A nanobody against photosystem II extrinsic protein V

The starting design is a nanobody (VHH) modelled against a patch of helix, strand and loop on photosystem II extrinsic protein V from Cyanothece sp. All structures and binding outcomes here are computer predictions, not measurements.

Target: AQLDATTRTVALNDQGKNITLSRRQVEDGQRLFNEACASCHAGGITKTNPSLDLSPETLALATPRRDSVAGLVDYMKDPTTYDGEDSIAEIHPSIKSADIYPKMRNLSEQDLTAIAGYILVQPKVQGEKWGGGKIYF

Starting design: EVQLVESGGGLVQPGGSLRLSCAASGFFFGLFGMSWVRQAPGKGLEWVATIDQDADSIDYVDSVKGRFTISRDNAKKSLYLQMNSLRAEDTAVYYCAKLSDYSNEIDYRGQGTLVTVSS

Co-folded model of the target and the binder:
Amino acid sequence: AQLDATTRTVALNDQGKNITLSRRQVEDGQRLFNEACASCHAGGITKTNPSLDLSPETLALATPRRDSVAGLVDYMKDPTTYDGEDSIAEIHPSIKSADIYPKMRNLSEQDLTAIAGYILVQPKVQGEKWGGGKIYF
Amino acid sequence: EVQLVESGGGLVQPGGSLRLSCAASGFFFGLFGMSWVRQAPGKGLEWVATIDQDADSIDYVDSVKGRFTISRDNAKKSLYLQMNSLRAEDTAVYYCAKLSDYSNEIDYRGQGTLVTVSS
């Protein structure tokens, strides 16, 4: 599907604000996602824990919510358990743990924002093919 | 909290140059268009220049075209205005301004930096 402005409009935060990503930001996000994230998250899945995929439904039910640019950027800086109670930076790639996850080194906030944007756009482009949902209709 | 801090103003003779800088924090800088606006003594705000988030679309008020250049560095969260061939009528407080996503109206602006062009 074409990346029109409606498709590129995603939640900025959990307070009802949206943002329209540029085409270049979505493209940069794809490249960066493939380089840093896709070994575990290709297609929006989570290979190490398939119940916690990158679908909008899963991201929305996290604490704090992760279905926005702000929520995903916060997660990539300092990831937490799904209930938000504990840091998991020692076992999930992040800026906080970049010393042991080299693919996270040197990712700027602009880079993290692009990755977040790519993740949020994918359900609008791929529908149920993004994440662990039905793929074969 | 959104913060925009301008610097680089000062006193300069006509024909001179200045480079203004704006340090941004408290928001995702690379997602938003930015503008410079100015206020001359005793006057209202005048729009000067706008740059989109990718620096692909840039516009200027006619009175500064060819003399001023707006730019940004998203990695450093910084906005710039290079001002060349300055004239007395460029004397103003210059403000860095963050635009909203949907209306492209000014959301926030800084405290400003004074530019005085005088002999």

Numbering runs sequentially along each chain and follows no antibody scheme. In the binder's CDR1 loop, Phe28 rests on the target's Leu12, Ala70, Val73 and Glu109, while Leu31 and Phe32 meet target Ile19. In CDR2, Asp54 and Asp56 engage target Arg24. In CDR3, Asp101 and Tyr102 lie along the target strand from Asn18 to Thr20. The framework joins in, with Asn74 against target Gln110 and Lys77 in a salt bridge with target Glu109.

Every swap is in the binder, and each mutant is built from and compared with the best design so far, called the reference.

1. The mutant p.Phe28Leu/p.Gly30Ala/p.Tyr102Asp alters Phe28 on its largely nonpolar patch, Gly30, whose backbone hydrogen-bonds to target Gln25, and Tyr102, which lies on target Thr9 and Asn18. It is predicted to bind far more tightly than the starting design and becomes the reference. Leu28 trades target Leu12 for Val69, and Ala30 keeps the backbone bond while adding contact with target Gln110. Asp102 has no steady partner, and binder Asp101 loses its hydrogen bonds to target Thr20. Better CDR1 packing may outweigh these losses, but no one swap can take the credit.

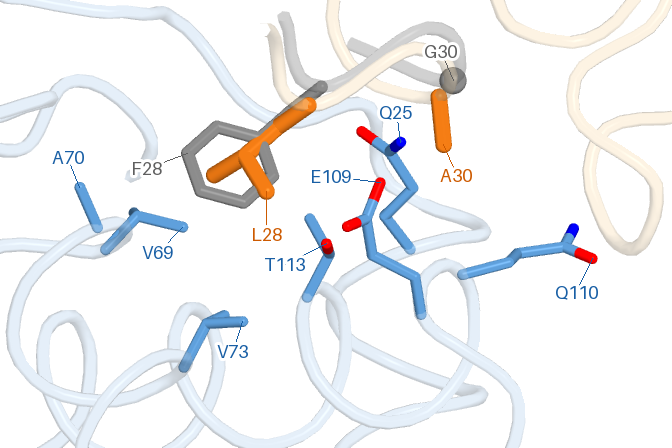
The swaps p.Phe28Leu/p.Gly30Ala near target Gln25, Val69, Val73 and Gln110, with old side chains gray, new ones orange and target residues blue. Dashes in these pictures mark polar contacts in a single prediction; the discussion ignores those that don't recur across predictions.

2. In p.Ile58Thr/p.Ser103Gly/p.Asp107Glu, the swaps fall on one CDR2 and two CDR3 residues without steady target contacts. They leave the predicted hold about as it was, and the reference stays. Glu107 grazes target Lys17, binder Gln53 gains contact with target Ser22, and binder Asp54 loses its backbone bond to target Arg24. These positions are probably too peripheral for such swaps to matter much.

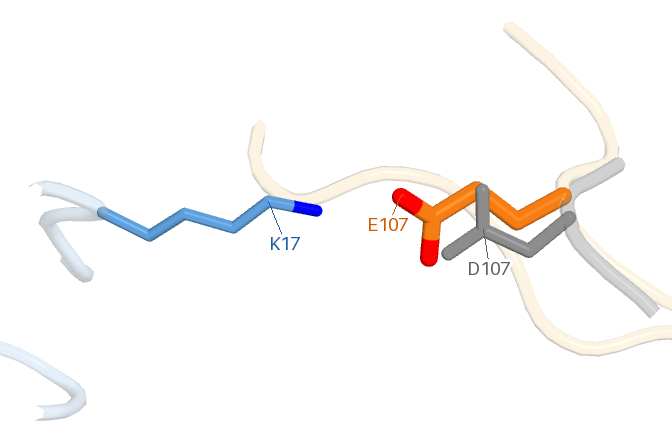
The swap p.Asp107Glu with target Lys17.

3. The swap p.Asp101Glu lengthens a CDR3 acid that forms a salt bridge with target Lys17 and touches Ile19. In the model, this mutant seems to bind more strongly than the reference, and it takes over that role. Glu101 keeps the bridge and packs against target Leu12 and Lys17. Binder Leu31 also gains target Val69, and binder Phe32 gains target Leu12. The extra methylene probably improves packing while preserving the charge.

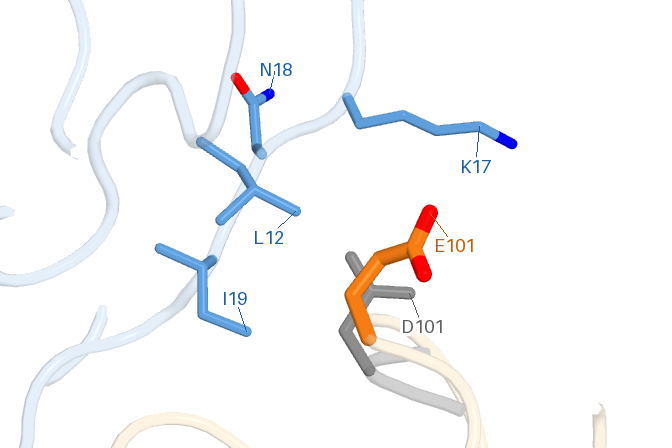
The swap p.Asp101Glu with target Leu12, Lys17, Asn18 and Ile19.

4. The mutant p.Ala55Gly/p.Ser103Gly trims a residue each in CDR2 and CDR3, neither in steady contact with the target. Built from the reference, it is predicted to be the stronger binder, and both swaps carry forward. Neither glycine gains a partner, but binder Glu101 shifts its packing from target Lys17 to Ile19. Glycine's backbone freedom may help the loops settle, though the contacts do not clearly explain the gain.

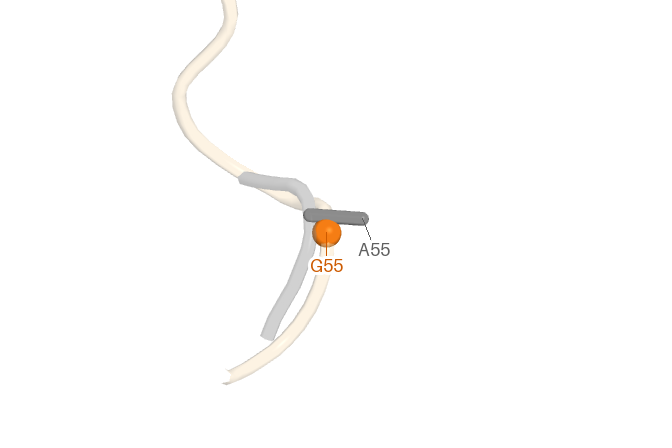
The swap p.Ala55Gly, with no target residue near enough to draw.

5. The swap p.Asp56Trp replaces the CDR2 acid that forms a salt bridge with target Arg24. The predicted result is looser binding than the reference, which stays. Trp56 lies against that arginine, and binder Asp54 loses its backbone bond to it. Contact with an aromatic ring apparently does not repay the lost charge pair.

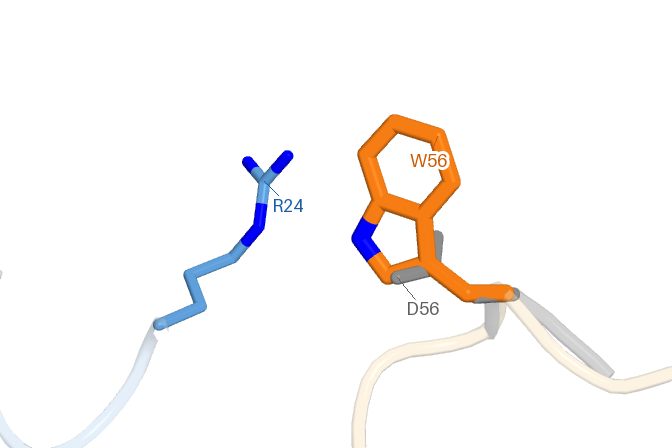
The swap p.Asp56Trp with target Arg24.

6. The mutant p.Phe27Lys/p.Leu28Ile/p.Asp56Gln changes Phe27, which brushes target Glu109, Leu28, which sits on target Val69, Ala70, Val73 and Glu109, and Asp56, the partner of target Arg24. These swaps leave the predicted hold far looser and are dropped. The model cannot place the binder reliably, so no new contacts can be read. A differently branched side chain at 28 and a lost charge at 56 are plausible causes, but neither is isolated.

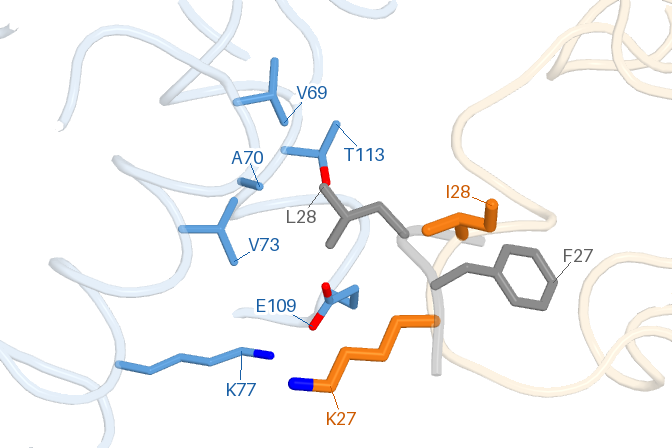
The swaps p.Phe27Lys/p.Leu28Ile with target Val69, Ala70, Val73 and Glu109.

7. In p.Leu31Ser/p.Phe32Met/p.Asp54Leu, the outgoing Leu31 touches target Ile19, Val69 and Thr113, Phe32 touches target Leu12 and Ile19, and Asp54 hydrogen-bonds to target Ser22 and Arg24. The prediction suggests that this mutant binds far less strongly than the reference, and it is set aside. Ser31 and Met32 only skim the target, while Leu54 lies on target Arg24, Gln25 and Gln110 without the old bonds. New hydrogen bonds elsewhere, to target Gln110 and Thr20, seem unable to offset the thinner nonpolar packing and lost CDR2 bonds.

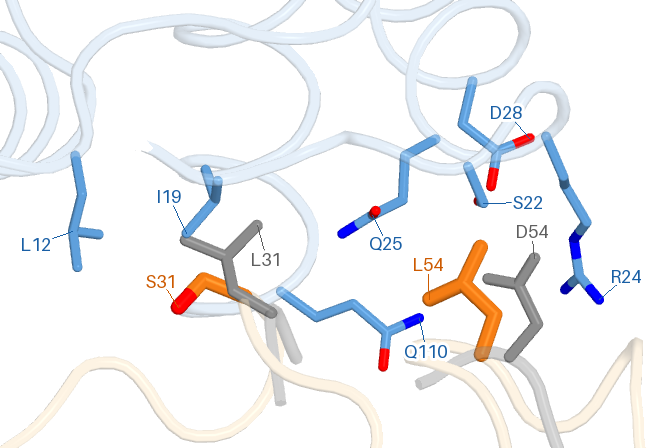
The swaps p.Leu31Ser/p.Asp54Leu with target Leu12, Ile19, Ser22, Arg24 and Gln25.

8. The mutant p.Leu28Phe/p.Ala30Ser/p.Glu101Asp changes Leu28 on the patch around target Val69, Ala30 against target Gln25 and Gln110, and Glu101 on target Leu12 and Ile19. Made from the reference, it is the weaker binder by prediction and is not kept. Ser30 preserves alanine's contacts, but Phe28 exchanges target Val69 for Leu12, and Asp101 only grazes target Asn18 and Ile19. Binder Leu31 and Phe32 lose the contacts gained in mutant 3, so the shorter acid probably explains part of the decline.

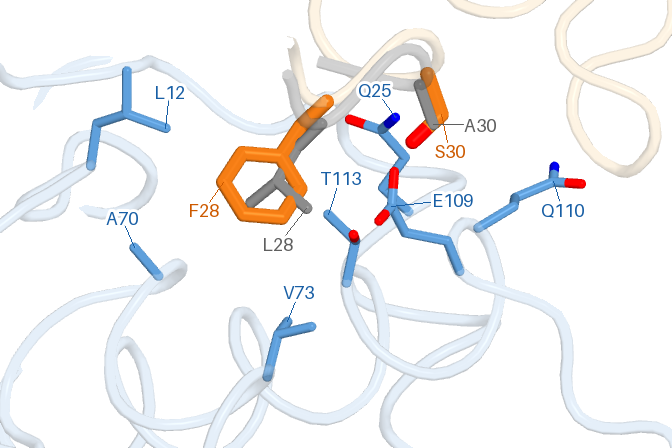
The swaps p.Leu28Phe/p.Ala30Ser with target Leu12, Gln25, Ala70, Val73 and Gln110.

9. The swap p.Gln53Ile removes a CDR2 amide that hydrogen-bonds to target Gln25 and the backbone of Thr20. Predicted binding is on par with the reference, which stays. Ile53 rests on target Ser22, and binder Asp54 loses its backbone bond to target Arg24. The new packing may compensate, or the lost bonds may be worth little more than bonds to water.

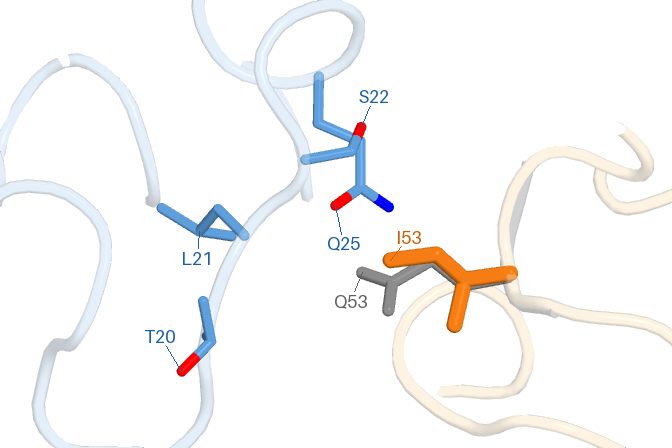
The swap p.Gln53Ile with target Thr20, Leu21, Ser22 and Gln25.

10. The swap p.Leu31Ser, now alone, puts a small polar residue where leucine meets target Ile19, Val69 and Thr113. It leaves the computed hold far looser than that of the reference and is dropped. No dependable binding arrangement emerges. This swap is enough for a large loss, which suggests that Leu31 is a hydrophobic anchor.

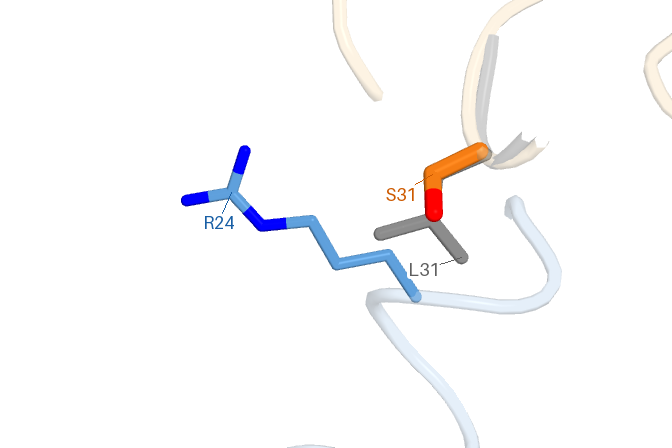
The swap p.Leu31Ser with target Arg24, the reference overlaid on the mutant's pose.

11. The mutant p.Leu28His/p.Gln53Asn alters the leucine on the target's Val69 patch and shortens the amide bonded to target Thr20 and Gln25. By prediction it seems to bind far less strongly, so the reference stands. Its position on the target is uncertain. Since position 53 tolerates isoleucine, a polar histidine on the nonpolar patch is the likelier cause, although asparagine is not tested alone.

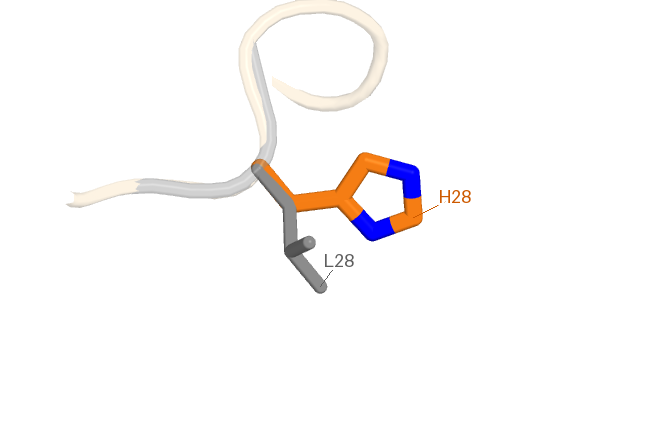
The swap p.Leu28His, the reference overlaid on the mutant's pose, with no target residue near enough to draw.

12. The swap p.Leu31Tyr brings an aromatic ring to leucine's place among target Ile19, Val69 and Thr113. Derived from the reference, this mutant is expected to be by far the weaker binder and is discarded. The model finds no trustworthy placement. With both serine and tyrosine disfavored, the site appears to need moderate size as well as nonpolar character.

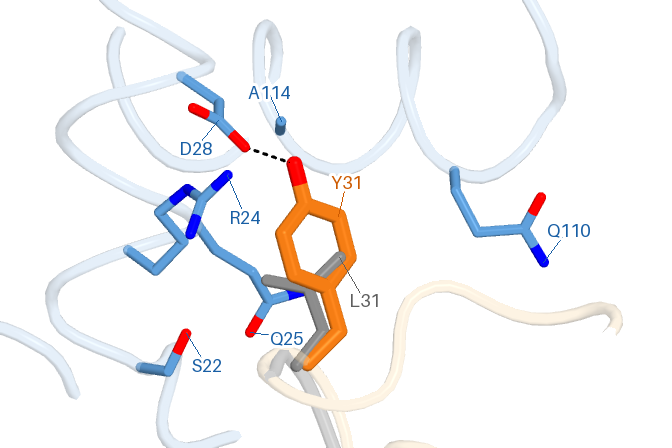
The swap p.Leu31Tyr with target Ser22, Arg24, Gln25 and Gln110, the reference overlaid on the mutant's pose.

13. The mutant p.Leu28Met/p.Asp56Gln replaces the leucine on target Val69, Ala70, Val73 and Glu109 and the acid paired with target Arg24. Binding is predicted to be far looser, and the reference stays. Met28 reaches target Leu12 but leaves Val73 and Glu109, while Gln56 hardly meets the arginine. Binder Leu31 and Phe32 also lose packing. A disturbed CDR1 and a missing salt bridge may both contribute.

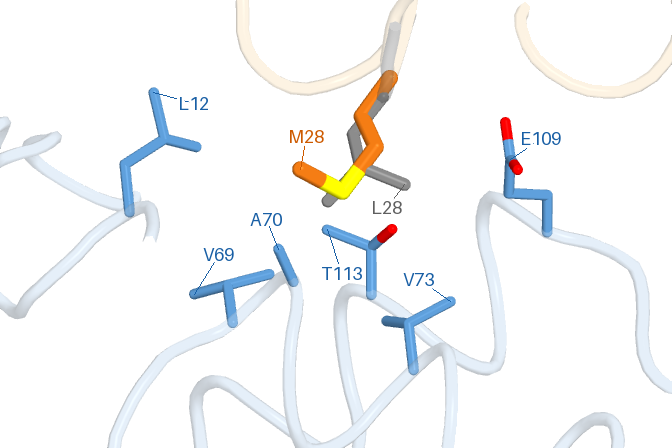
The swap p.Leu28Met with target Leu12, Val69, Ala70, Val73 and Glu109.

14. The swap p.Glu101His exchanges the glutamate lying on target Leu12 and Ile19 for a ring. It leaves the modelled hold looser than that of the reference and is not kept. His101 only brushes target Asn18 and Ile19, binder Leu31 loses target Val69, and CDR2 sheds some contact with target Arg24 and Gln25. Histidine probably cannot follow the surface as glutamate's flexible chain does.

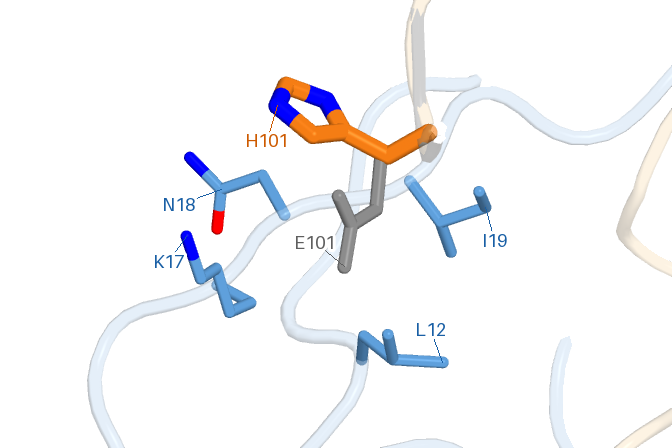
The swap p.Glu101His with target Leu12, Lys17, Asn18 and Ile19.

15. The mutant p.Asp52Asn/p.Glu101Thr neutralizes Asp52, a CDR2 residue with no steady target contact, and Glu101 on target Leu12 and Ile19. In the model it appears to bind less strongly, and the reference remains. Asn52 still has no partner, Thr101 keeps only target Ile19, and binder Asp56 loses its salt bridge to target Arg24. The shorter reach or the broken bridge could account for the loss.

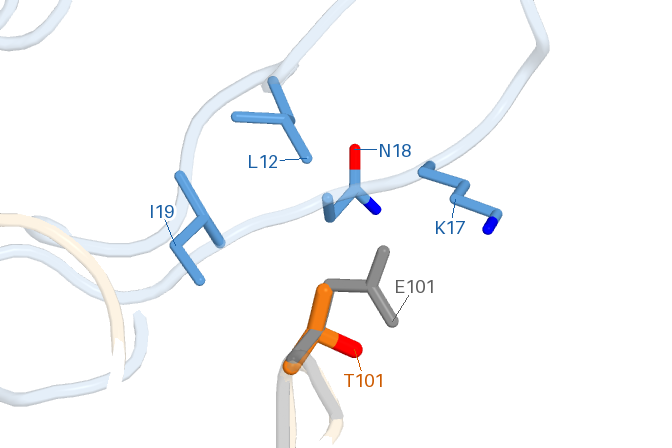
The swap p.Glu101Thr with target Leu12, Lys17, Asn18 and Ile19.

16. In p.Leu28Tyr/p.Gln53Tyr/p.Asp54His, rings replace the leucine on the target's Val69 patch and two CDR2 residues bonded to target Thr20, Ser22, Arg24 and Gln25. Built from the reference, this is predicted to be much the weaker binder and is set aside. It has no reliable modelled placement. Added bulk and lost polar bonds may both matter, but the swaps cannot be separated.

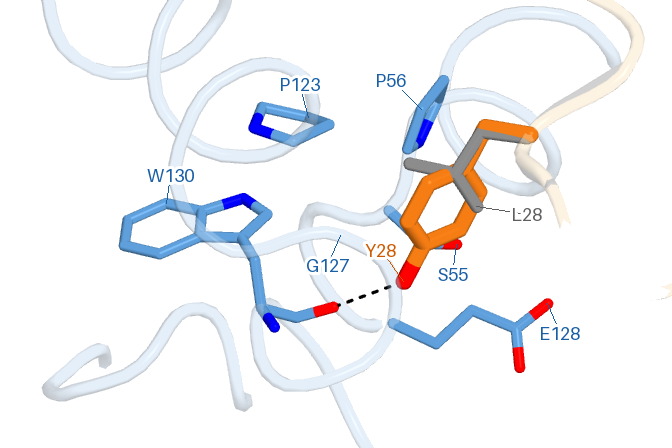
The swap p.Leu28Tyr with target Ser55, Pro56, Pro123 and Trp130, the reference overlaid on the mutant's pose.

17. The mutant p.Gln53Tyr/p.Asp56Tyr replaces the amide bonded to target Thr20 and Gln25 and the acid paired with target Arg24. The prediction is far looser binding than the reference, and neither swap is kept. The model settles on no clear arrangement. Two large rings may crowd CDR2 just as it loses its salt bridge.

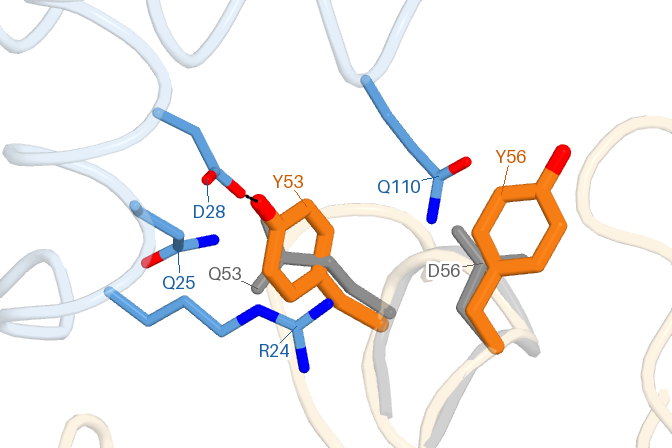
The swaps p.Gln53Tyr/p.Asp56Tyr with target Arg24, Gln25, Asp28 and Gln110, the reference overlaid on the mutant's pose.

The best design overall is mutant 4, which carries p.Phe28Leu/p.Gly30Ala/p.Ala55Gly/p.Asp101Glu/p.Tyr102Asp/p.Ser103Gly relative to the start. It is predicted to bind far more tightly than the starting design, and its interface is modelled with confidence.

Final design: EVQLVESGGGLVQPGGSLRLSCAASGFLFALFGMSWVRQAPGKGLEWVATIDQDGDSIDYVDSVKGRFTISRDNAKKSLYLQMNSLRAEDTAVYYCAKLSEDGNEIDYRGQGTLVTVSS

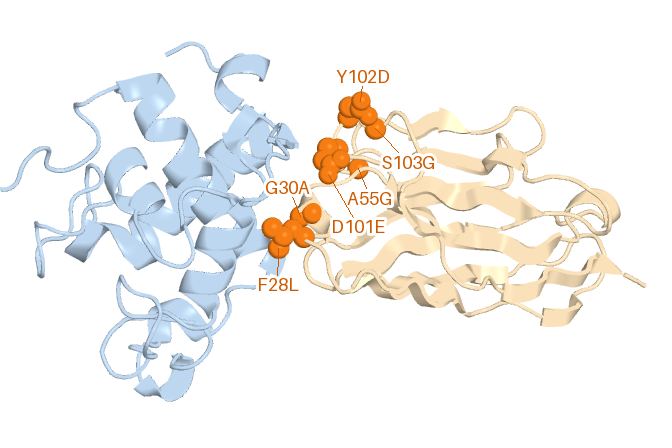
The whole final complex, with the target pale blue, the binder pale orange and side chains that differ from the start as orange spheres.

The predictions favor a binder whose CDR1 fits the target's nonpolar surface closely: Leu28 on target Val69, Ala70 and Val73, Leu31 on target Ile19, Val69 and Thr113, and Phe32 on target Leu12 and Ile19, with a small Ala30 beside target Gln25 and Gln110. The case for leucine is clearest at 31, since the other three positions change only alongside further swaps. In CDR3, the predictions favor glutamate at 101, apparently for its reach to target Leu12. Glycines at binder positions 55 and 103 help as a pair.

Around this core, the favored design keeps Asp54 and Asp56 facing target Ser22 and Arg24, while binder position 53 accepts glutamine or isoleucine. Framework Asn74, Ala75 and Lys77 meet target Gln110 and Glu109, though their importance is untested. The predictions argue against serine or tyrosine at binder position 31, aspartate or histidine at 101, and giving up the acid at 56. Every combination that replaces Leu28 or adds rings to CDR2 is also predicted to bind more weakly.